# Fitting a nanobody to a KaiC-like domain

How should a binder cover a patch of small and nonpolar side chains when lysines, arginines and carboxylates lie right beside it? Burying hydrocarbon is generally favorable, whereas a polar group stripped of water needs a new partner. This site on a KaiC-like domain-containing protein from Thermococcaceae posed that problem across helices, strands and loops.

Target sequence: MYQEFFTFIPVDIEELDKAFGGGLIRGATISIMYDAFSLGWALGFEMVKNLIRRNSFGVIHNYNLPTIKLISRASFVGLNIQELAKRKEIMILDVFGSKYDVPPYADYVLQVPNPTPETLNPKIESVYENKIFQVAGDRRIVKLVYTLDGVATMFGEEVAIKLLNGELAWLAKMYGKRNVMTILLLNVDMVSKKFIAWTSGVSDIVITFQSLTEEREGELVERMTVIKSLNPEFEPTSYEFRVTATGTGSHALDFRKIENKRDK

Starting nanobody (VHH): QVQLVESGGGMVQPGGSLRLSCAASGFTDFSFMESWVRRAPGKGPEWVSTIIPEVGLIDYADSVKGRFTISRDNAKNTLYLQMNSLKPEDTALYYCAKVDLFGGRFKFYWGQGTQVTVSS

Predicted complex (target, then binder):
């Protein structure tokens, strides 16, 4: 009866919730890894959208794009950042705009002034404590890092590793007080194998995407594989990942399991 | 073409030990992540252990911590699972899974498995 206080929050993608053992656990770290030709990054926004529908508060850490372009990227799967921000359901932590002196357009776009390797983490922690937690109340947080390769580009891979380790340590200190789930988007073409391996090692769940352009014409079809999970019944599983237009300016994500030879 | 072949299974009494091997046939020098998974008769999969060789990270299922040790021999490209203090509930088909990473593309492989039976 009360077991679900300690179990899972679904991402409302049946195949993934099965692979995760029912959904995400408290404080989960998820890496979504994709190549340069993949739409795997869209899964990150879909998960944020679905978790907000389940009363999570969204925070997008922006390292890569001006916020207007980031908002356009989120709309690809119908994640309407502007409307959700009006309802106090999401905010943007804008490291990109802070570094390049792009002023915020709106009160939901938060700045991290003078973001240096030495000061970034304490400044982010201060923004959480003084603003984000205040707006979110006691809701669980779903944090999307857009993107971890953007952190590596901005500061170098060794610094990016240190920054993520510091963040994970901070979240561990808060574990009893706040549920903060982290989604790391990673373009594997932008970083070394060692960086990918380290990211996989610190993640609870690792999802990979690769394009299958040779096998399909006229459709975007990719292979998605869950290669790491905390599910006690986990085995690595592959899916066909399809992206189709909805007719309303957004796209639907579809997943169809590819039979493992273990299932035959 | 890469194939994974497990060996080292067999019948053993409770408290006994076995060492499983998973040898890769074919060329693979970009091993990224390697795992052991088991399936008990009539049951679904159970993750056992994972190693990420590039960074030396190792993790175990709670049910096997302190009893099982995952390792690999890079020269032989062979994954091992040392299983000590075996219990009847460890009875299962054990198979390995391997993830290679080549130039940003993941390749996934798994073997057919080796049977471990723990009984009096």
């Amino acid at each position: 009866m009360y077991q679900e206080f300690f179990t899972f929050i679904p991402v409302d993608i049946e195949e993934l919730d099965k692979a995760f053992g029912g959904g995400l656990i408290r404080g989960a770290t998820i890496s979504i890894m994709y190549d340069a030709f993949s739409l795997g990054w869209a899964l990150g926004f879909e998960m944020v959208k679905n978790l907000i529908r389940r009363n999570s508060f969204g925070v997008i850490h922006n390292y890569n794009l001006p916020t207007i372009k980031l908002i356009s990227r989120a709309s690809f799967v119908g994640l309407n950042i502007q409307e959700l921000a009006k309802r106090k359901e999401i905010m943007i932590l804008d490291v990109f705009g802070s570094k390049y002196d792009v002023p915020p357009y709106a009160d939901y776009v938060l700045q991290v002034p003078n973001p240096t390797p030495e000061t970034l983490n304490p400044k982010i922690e201060s923004v959480y404590e003084n603003k984000i937690f205040q707006v979110a109340g006691d809701r669980r947080i779903v944090k999307l890092v857009y993107t971890l390769d953007g952190v590596a580009t901005m500061f170098g891979e060794e610094v990016a590793i240190k920054l993520l380790n510091g963040e994970l340590a901070w979240l561990a200190k808060m574990y009893g007080k706040r549920n903060v789930m982290t989604i790391l988007l990673l373009n594997v073409d932008m970083v070394s194998k060692k960086f990918i391996a380290w990211t996989s090692g610190v993640s609870d769940i690792v999802i990979t995407f690769q394009s299958l352009t040779e096998e399909r014409e006229g459709e975007l079809v990719e292979r998605m594989t869950v290669i790491k999970s905390l599910n006690p019944e986990f085995e690595p599983t592959s899916y066909e990942f399809r992206v189709t237009a909805t007719g309303t300016g957004s796209h639907a994500l579809d997943f169809r399991k590819i039979e493992n030879k273990r299932d035959k | 073409q890469v194939q994974l072949v497990e060996s080292g299974g067999g019948m053993v009494q409770p408290g006994g030990s076995l060492r499983l091997s998973c040898a890769a046939s074919g060329f693979t020098d970009f091993s990224f992540m390697e795992s052991w998974v088991r399936r008990a008769p009539g049951k679904g999969p159970e993750w056992v252990s994972t190693i990420i060789p590039e960074v030396g990270l190792i993790d175990y299922a709670d049910s096997v911590k302190g009893r099982f040790t995952i390792s690999r021999d890079n020269a032989k490209n062979t994954l091992y699972l040392q299983m000590n203090s075996l219990k009847p509930e460890d009875t299962a088909l054990y198979y390995c899974a391997k993830v290679d990473l080549f130039g940003g593309r993941f390749k996934f492989y798994w073997g057919q498995g080796t049977q471990v039976t723990v009984s009096s």

Numbering is sequential along each chain and follows no antibody scheme. All structures and outcomes here were computed rather than measured. Each mutant was compared with the parent, meaning the best design up to that point.

## F32D

Carrying F32D, the binder was predicted to attach far less firmly. In CDR1, F32 had rested against the target's helical residues I196, A197 and S200, and with aspartate no reliable binding mode emerged. Replacing a broad nonpolar ring with a short carboxylate probably left that patch poorly covered.

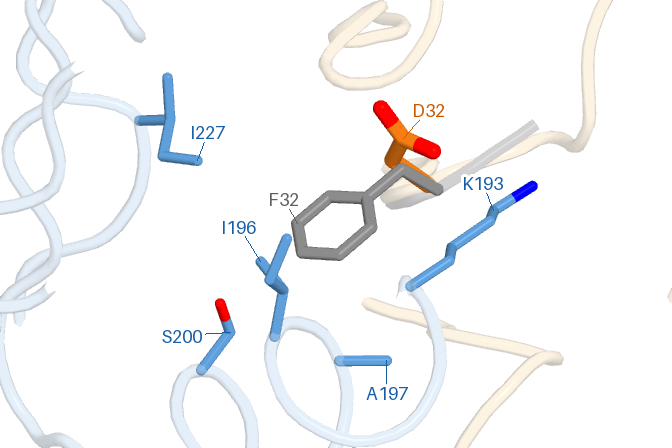
F32D overlaid on the parent's pose, with the old side chain gray, the new one orange, and target K193, I196, A197, S200 and I227 blue. Throughout, dashed lines are the polar contacts of just the one model drawn; a bond that most other predictions lack is treated as absent in the text.

## F30D

The predicted consequence of F30D was stronger binding. This CDR1 phenylalanine had only grazed target K193, whereas aspartate made a backbone-mediated hydrogen bond with it. An acid plausibly suited the lysine's surroundings better than an underused aromatic ring did. This mutant became the parent.

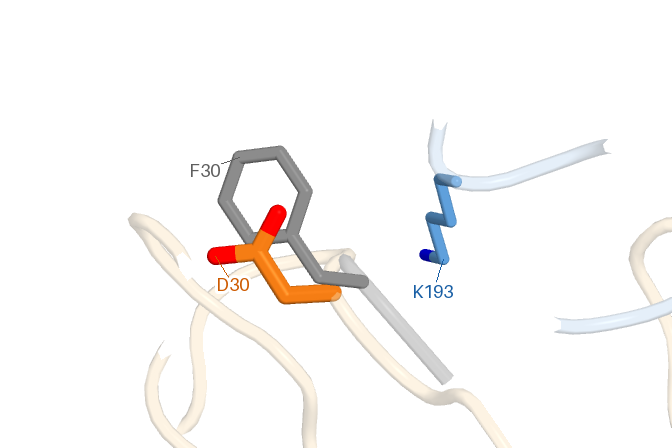
F30D beside target K193.

## F32T

Engineered into the parent, F32T greatly loosened modelled binding. The ring had spanned target K193, I196, A197 and S200, but the threonine mutant could not be placed with confidence. Since threonine is neutral, charge alone could not explain both losses at this position, and too little nonpolar bulk seemed the likelier shared cause.

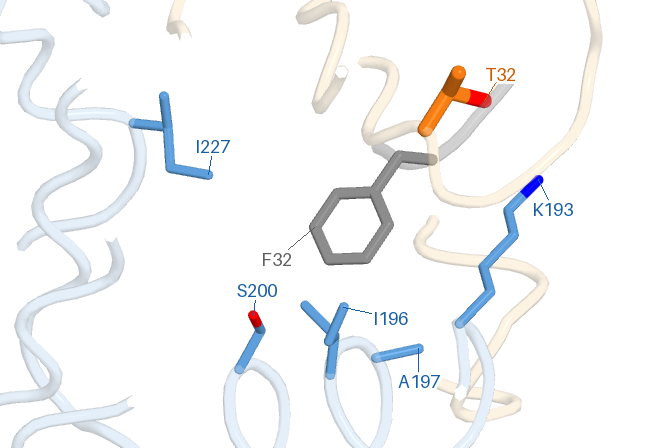
F32T overlaid on the parent's pose, near target K193, I196, A197 and S200.

## L57Y

With L57Y, the binder was expected to hold on far more firmly. In CDR2, leucine had contacted target G201. Tyrosine kept that contact and also reached target K228, both lying against it and hydrogen-bonding to it. A longer side chain with a polar tip apparently suited the lysine, which itself combines a hydrocarbon stem with a polar end. L57Y was carried forward.

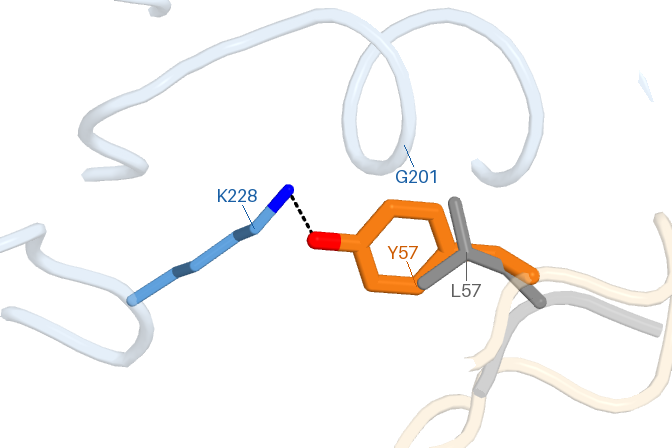
L57Y with target G201 and K228.

## G104E

G104E resulted in much weaker predicted binding. The CDR3 glycine had lightly touched target D35, V188 and D189, while glutamate only brushed target R223. Binder L101 and R105 gained contacts, including a salt bridge from R105 to target D189, but CDR1 lost contacts with target K193 and S200. Repulsion from the two target aspartates may have forced this rearrangement, and the mutation was dropped.

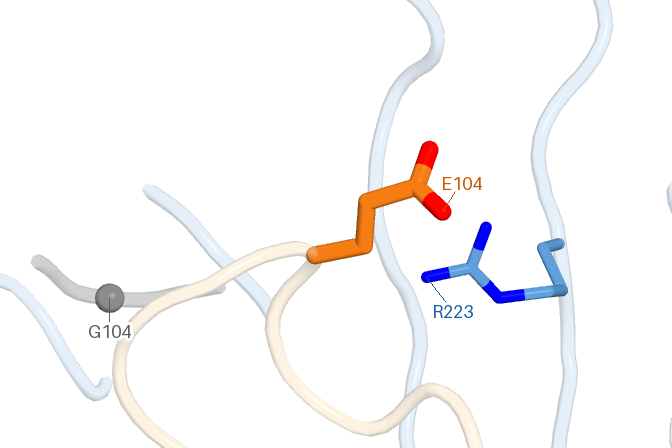
G104E near target R223, with the parent overlaid on the mutant's pose.

## F108V

Introduced into CDR3, F108V roughly preserved computed binding. Phenylalanine had leaned on target P236, and valine made only glancing contacts with target T225, I227 and P236. Other shifts may have compensated, as binder F106 picked up target I227 and binder W110 picked up target R262. The parent stayed unchanged.

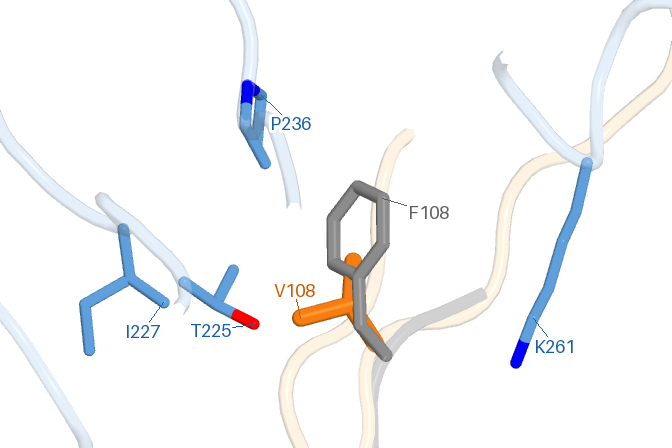
F108V among target T225, I227, P236 and K261.

## F108R

Carrying F108R, the nanobody was predicted to grip much less firmly. Arginine retained the contact with target P236 and added hydrogen bonds to the backbone of V226 and P236. However, binder framework residues R39, P45 and Y95 all lost their interactions with target E235, including a salt bridge. Accommodating a long, charged side chain seemingly cost more than the new bonds returned.

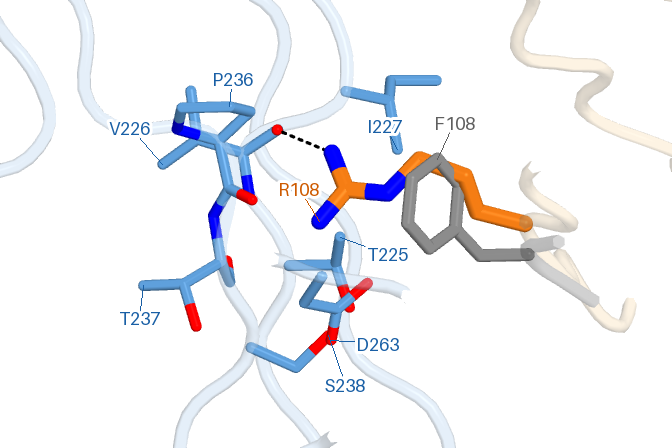
F108R with target T225, V226, I227 and P236 among its neighbors.

## F32L

The modelled consequence of F32L was essentially unchanged binding. Leucine kept the contacts with target I196 and A197 while giving up K193 and S200. Set against aspartate and threonine, this suggested that covering the nonpolar pair mattered more than aromaticity. The parent retained F32.

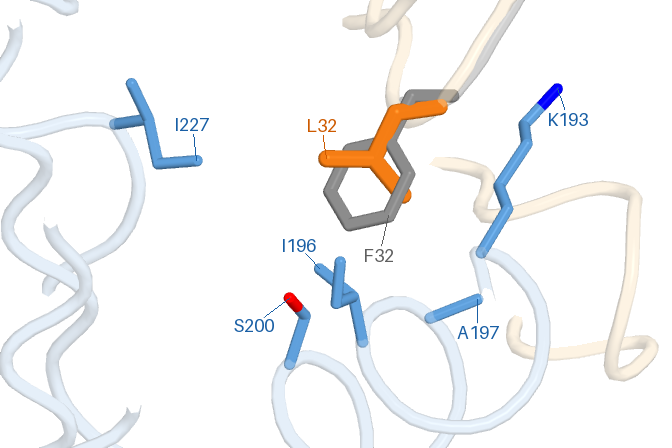
F32L facing target K193, I196, A197 and S200.

## F108L

Built into the parent, F108L tightened predicted binding. Leucine nestled against target T225 as well as P236, and binder W110 gained contact with target R262, although binder D30 and Y95 lost their hydrogen bonds to the target. Leucine may have fitted better than the flat ring, reaching farther than valine without arginine's charge. It joined F30D/L57Y in the new parent.

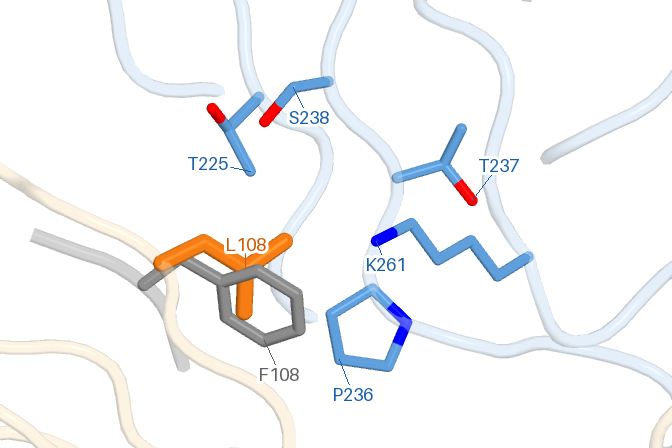
F108L beside target T225, P236, T237, S238 and K261.

## G104N

With G104N, the binder was expected to attach about as firmly as before. Where glycine had hardly engaged the target, asparagine met V188 and hydrogen-bonded to D189, while binder F32 and R39 lost some packing. There was evidently room for a side chain, which pointed to charge or length as glutamate's problem. Glycine was kept.

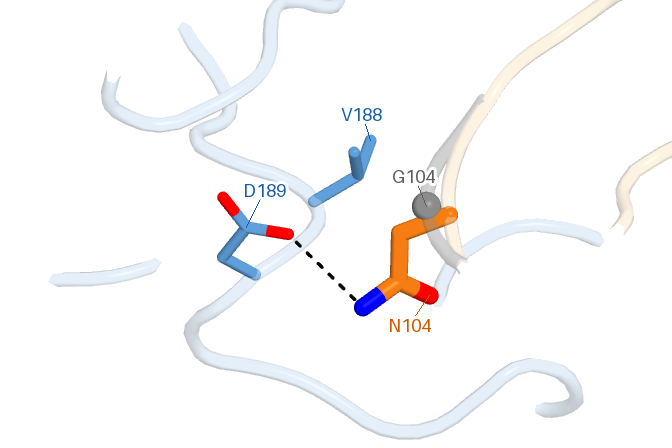
G104N with target V188 and D189.

## L101N

L101N led to sharply weakened binding in the prediction. This CDR3 leucine had covered target I196, also a partner of binder F32, and the mutant yielded no trustworthy complex. Asparagine is close to leucine in size, so a polar amide facing hydrocarbon was the probable fault.

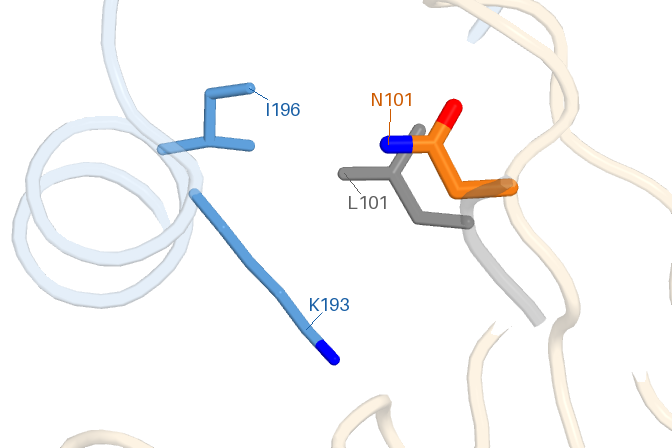
L101N overlaid on the parent's pose, near target K193 and I196.

## M33A

Made in the parent's CDR1, M33A loosened computed binding severely. The binder's methionine had lain across target I227 and K228, and with alanine the binding mode became uncertain. A lone methyl group presumably could not reach the strand surface that the long, flexible side chain had covered.

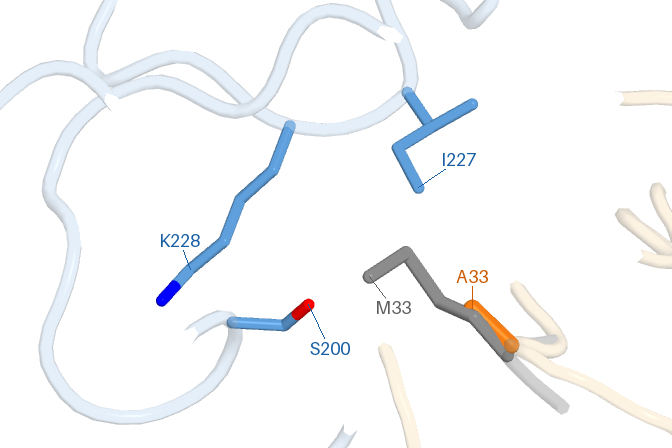
Binder M33A overlaid on the parent's pose, near target S200, I227 and K228.

## F106L

Carrying F106L, the binder was predicted to attach far more weakly. In CDR3, F106 had contacted the target's M33, V188 and T208 and made a backbone hydrogen bond with its Q210. The leucine mutant found no convincing placement. Hydrophobicity alone appeared insufficient here, perhaps because bridging those residues took the ring's full breadth.

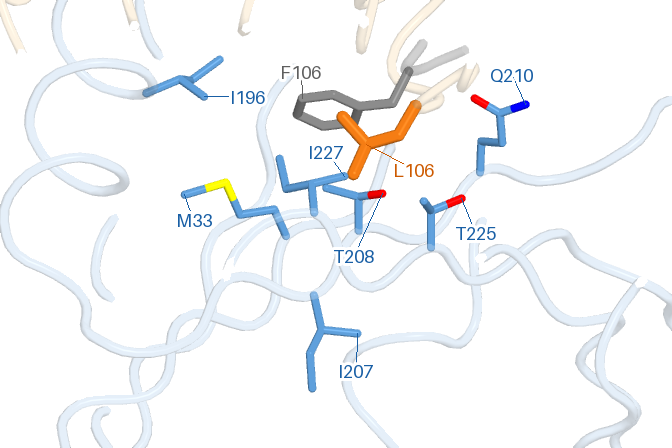
F106L overlaid on the parent's pose, with target residues including M33, I196, T208 and Q210.

## F32L, revisited

The predicted result of F32L, now alongside L108, was again preserved binding. Contacts once more narrowed to target I196 and A197, supporting the idea that this pair was what the position chiefly needed to cover. With nothing gained, F32 stayed.

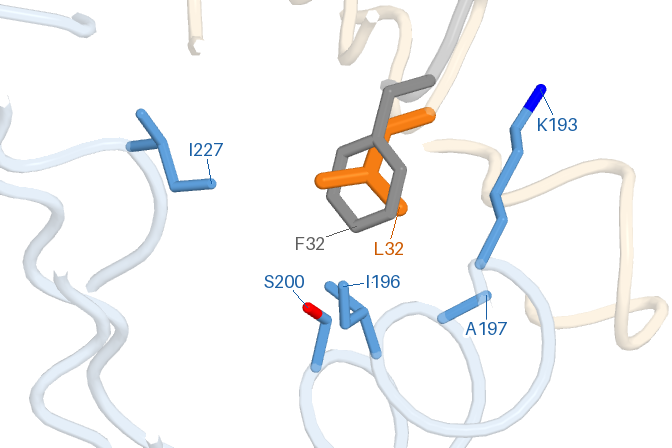
F32L with target K193, I196, A197, S200 and I227.

## E54D

Engineered into CDR2, E54D left modelled binding about the same. Glutamate had lain along target K194 and A197, whereas the shorter aspartate contacted target K193 and formed a salt bridge with it. The ion pair possibly just offset the lost packing, and the mutation was not adopted.

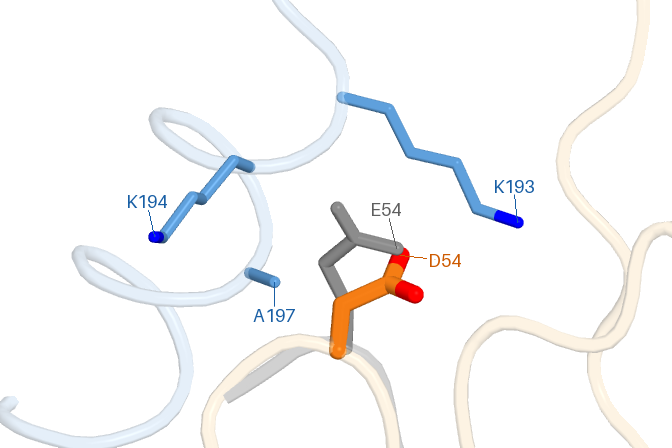
E54D beside target K193, K194 and A197.

## V55E

With V55E, the nanobody was expected to bind far less firmly. This CDR2 valine had sat against target A197 and W198, and no dependable arrangement was found for the mutant. Those largely nonpolar residues probably offered a carboxylate little in return for shedding its water.

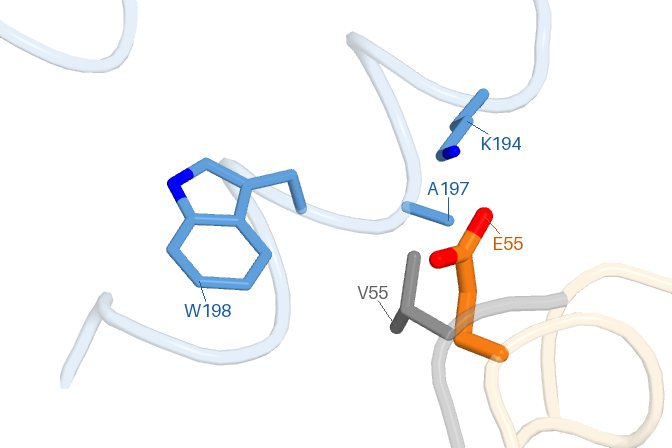
V55E overlaid on the parent's pose, near target K194, A197 and W198.

## The resulting design

The best design of the series carried F30D/L57Y/F108L. It was predicted to bind far better than the starting nanobody, with a confidently modelled interface.

Final sequence: QVQLVESGGGMVQPGGSLRLSCAASGFTDDSFMESWVRRAPGKGPEWVSTIIPEVGYIDYADSVKGRFTISRDNAKNTLYLQMNSLKPEDTALYYCAKVDLFGGRFKLYWGQGTQVTVSS

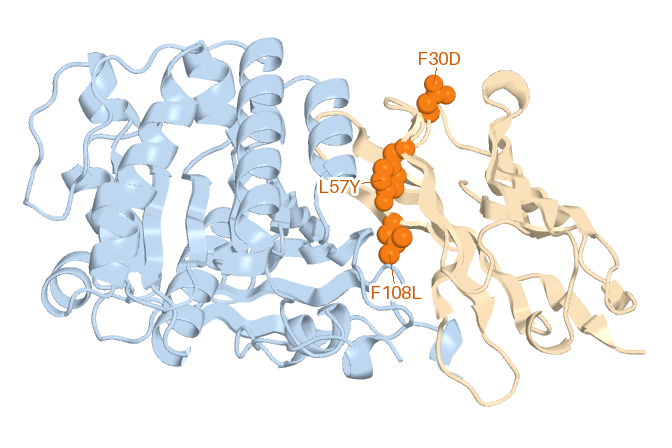
The whole final complex, with the target pale blue, the binder pale orange and the F30D/L57Y/F108L side chains as orange spheres.

## What this target wants from a binder

The predictions favored a nonpolar core. Against the target's I196–W198 stretch, that meant phenylalanine or leucine at binder position 32, valine at 55 and leucine at 101. Binder M33 covered target I227 and K228, while binder F106 spanned target M33, V188 and T208. At binder position 108, leucine did best among the residues tried.

Polar groups were favored near target lysines: tyrosine at binder position 57 gave the largest predicted gain, and aspartate at 30 helped, though its hydrogen bond did not persist. Position 54 accepted either acid, and 104 took glycine or asparagine. Binder R39, W47 and R105 supplied salt bridges or backbone hydrogen bonds, but were never varied.

The predictions argued against polar replacements at binder positions 32, 55 and 101, trimming M33 or F106, glutamate at 104 and arginine at 108. They also showed that a new hydrogen bond or salt bridge had to be weighed against the contacts lost in making it.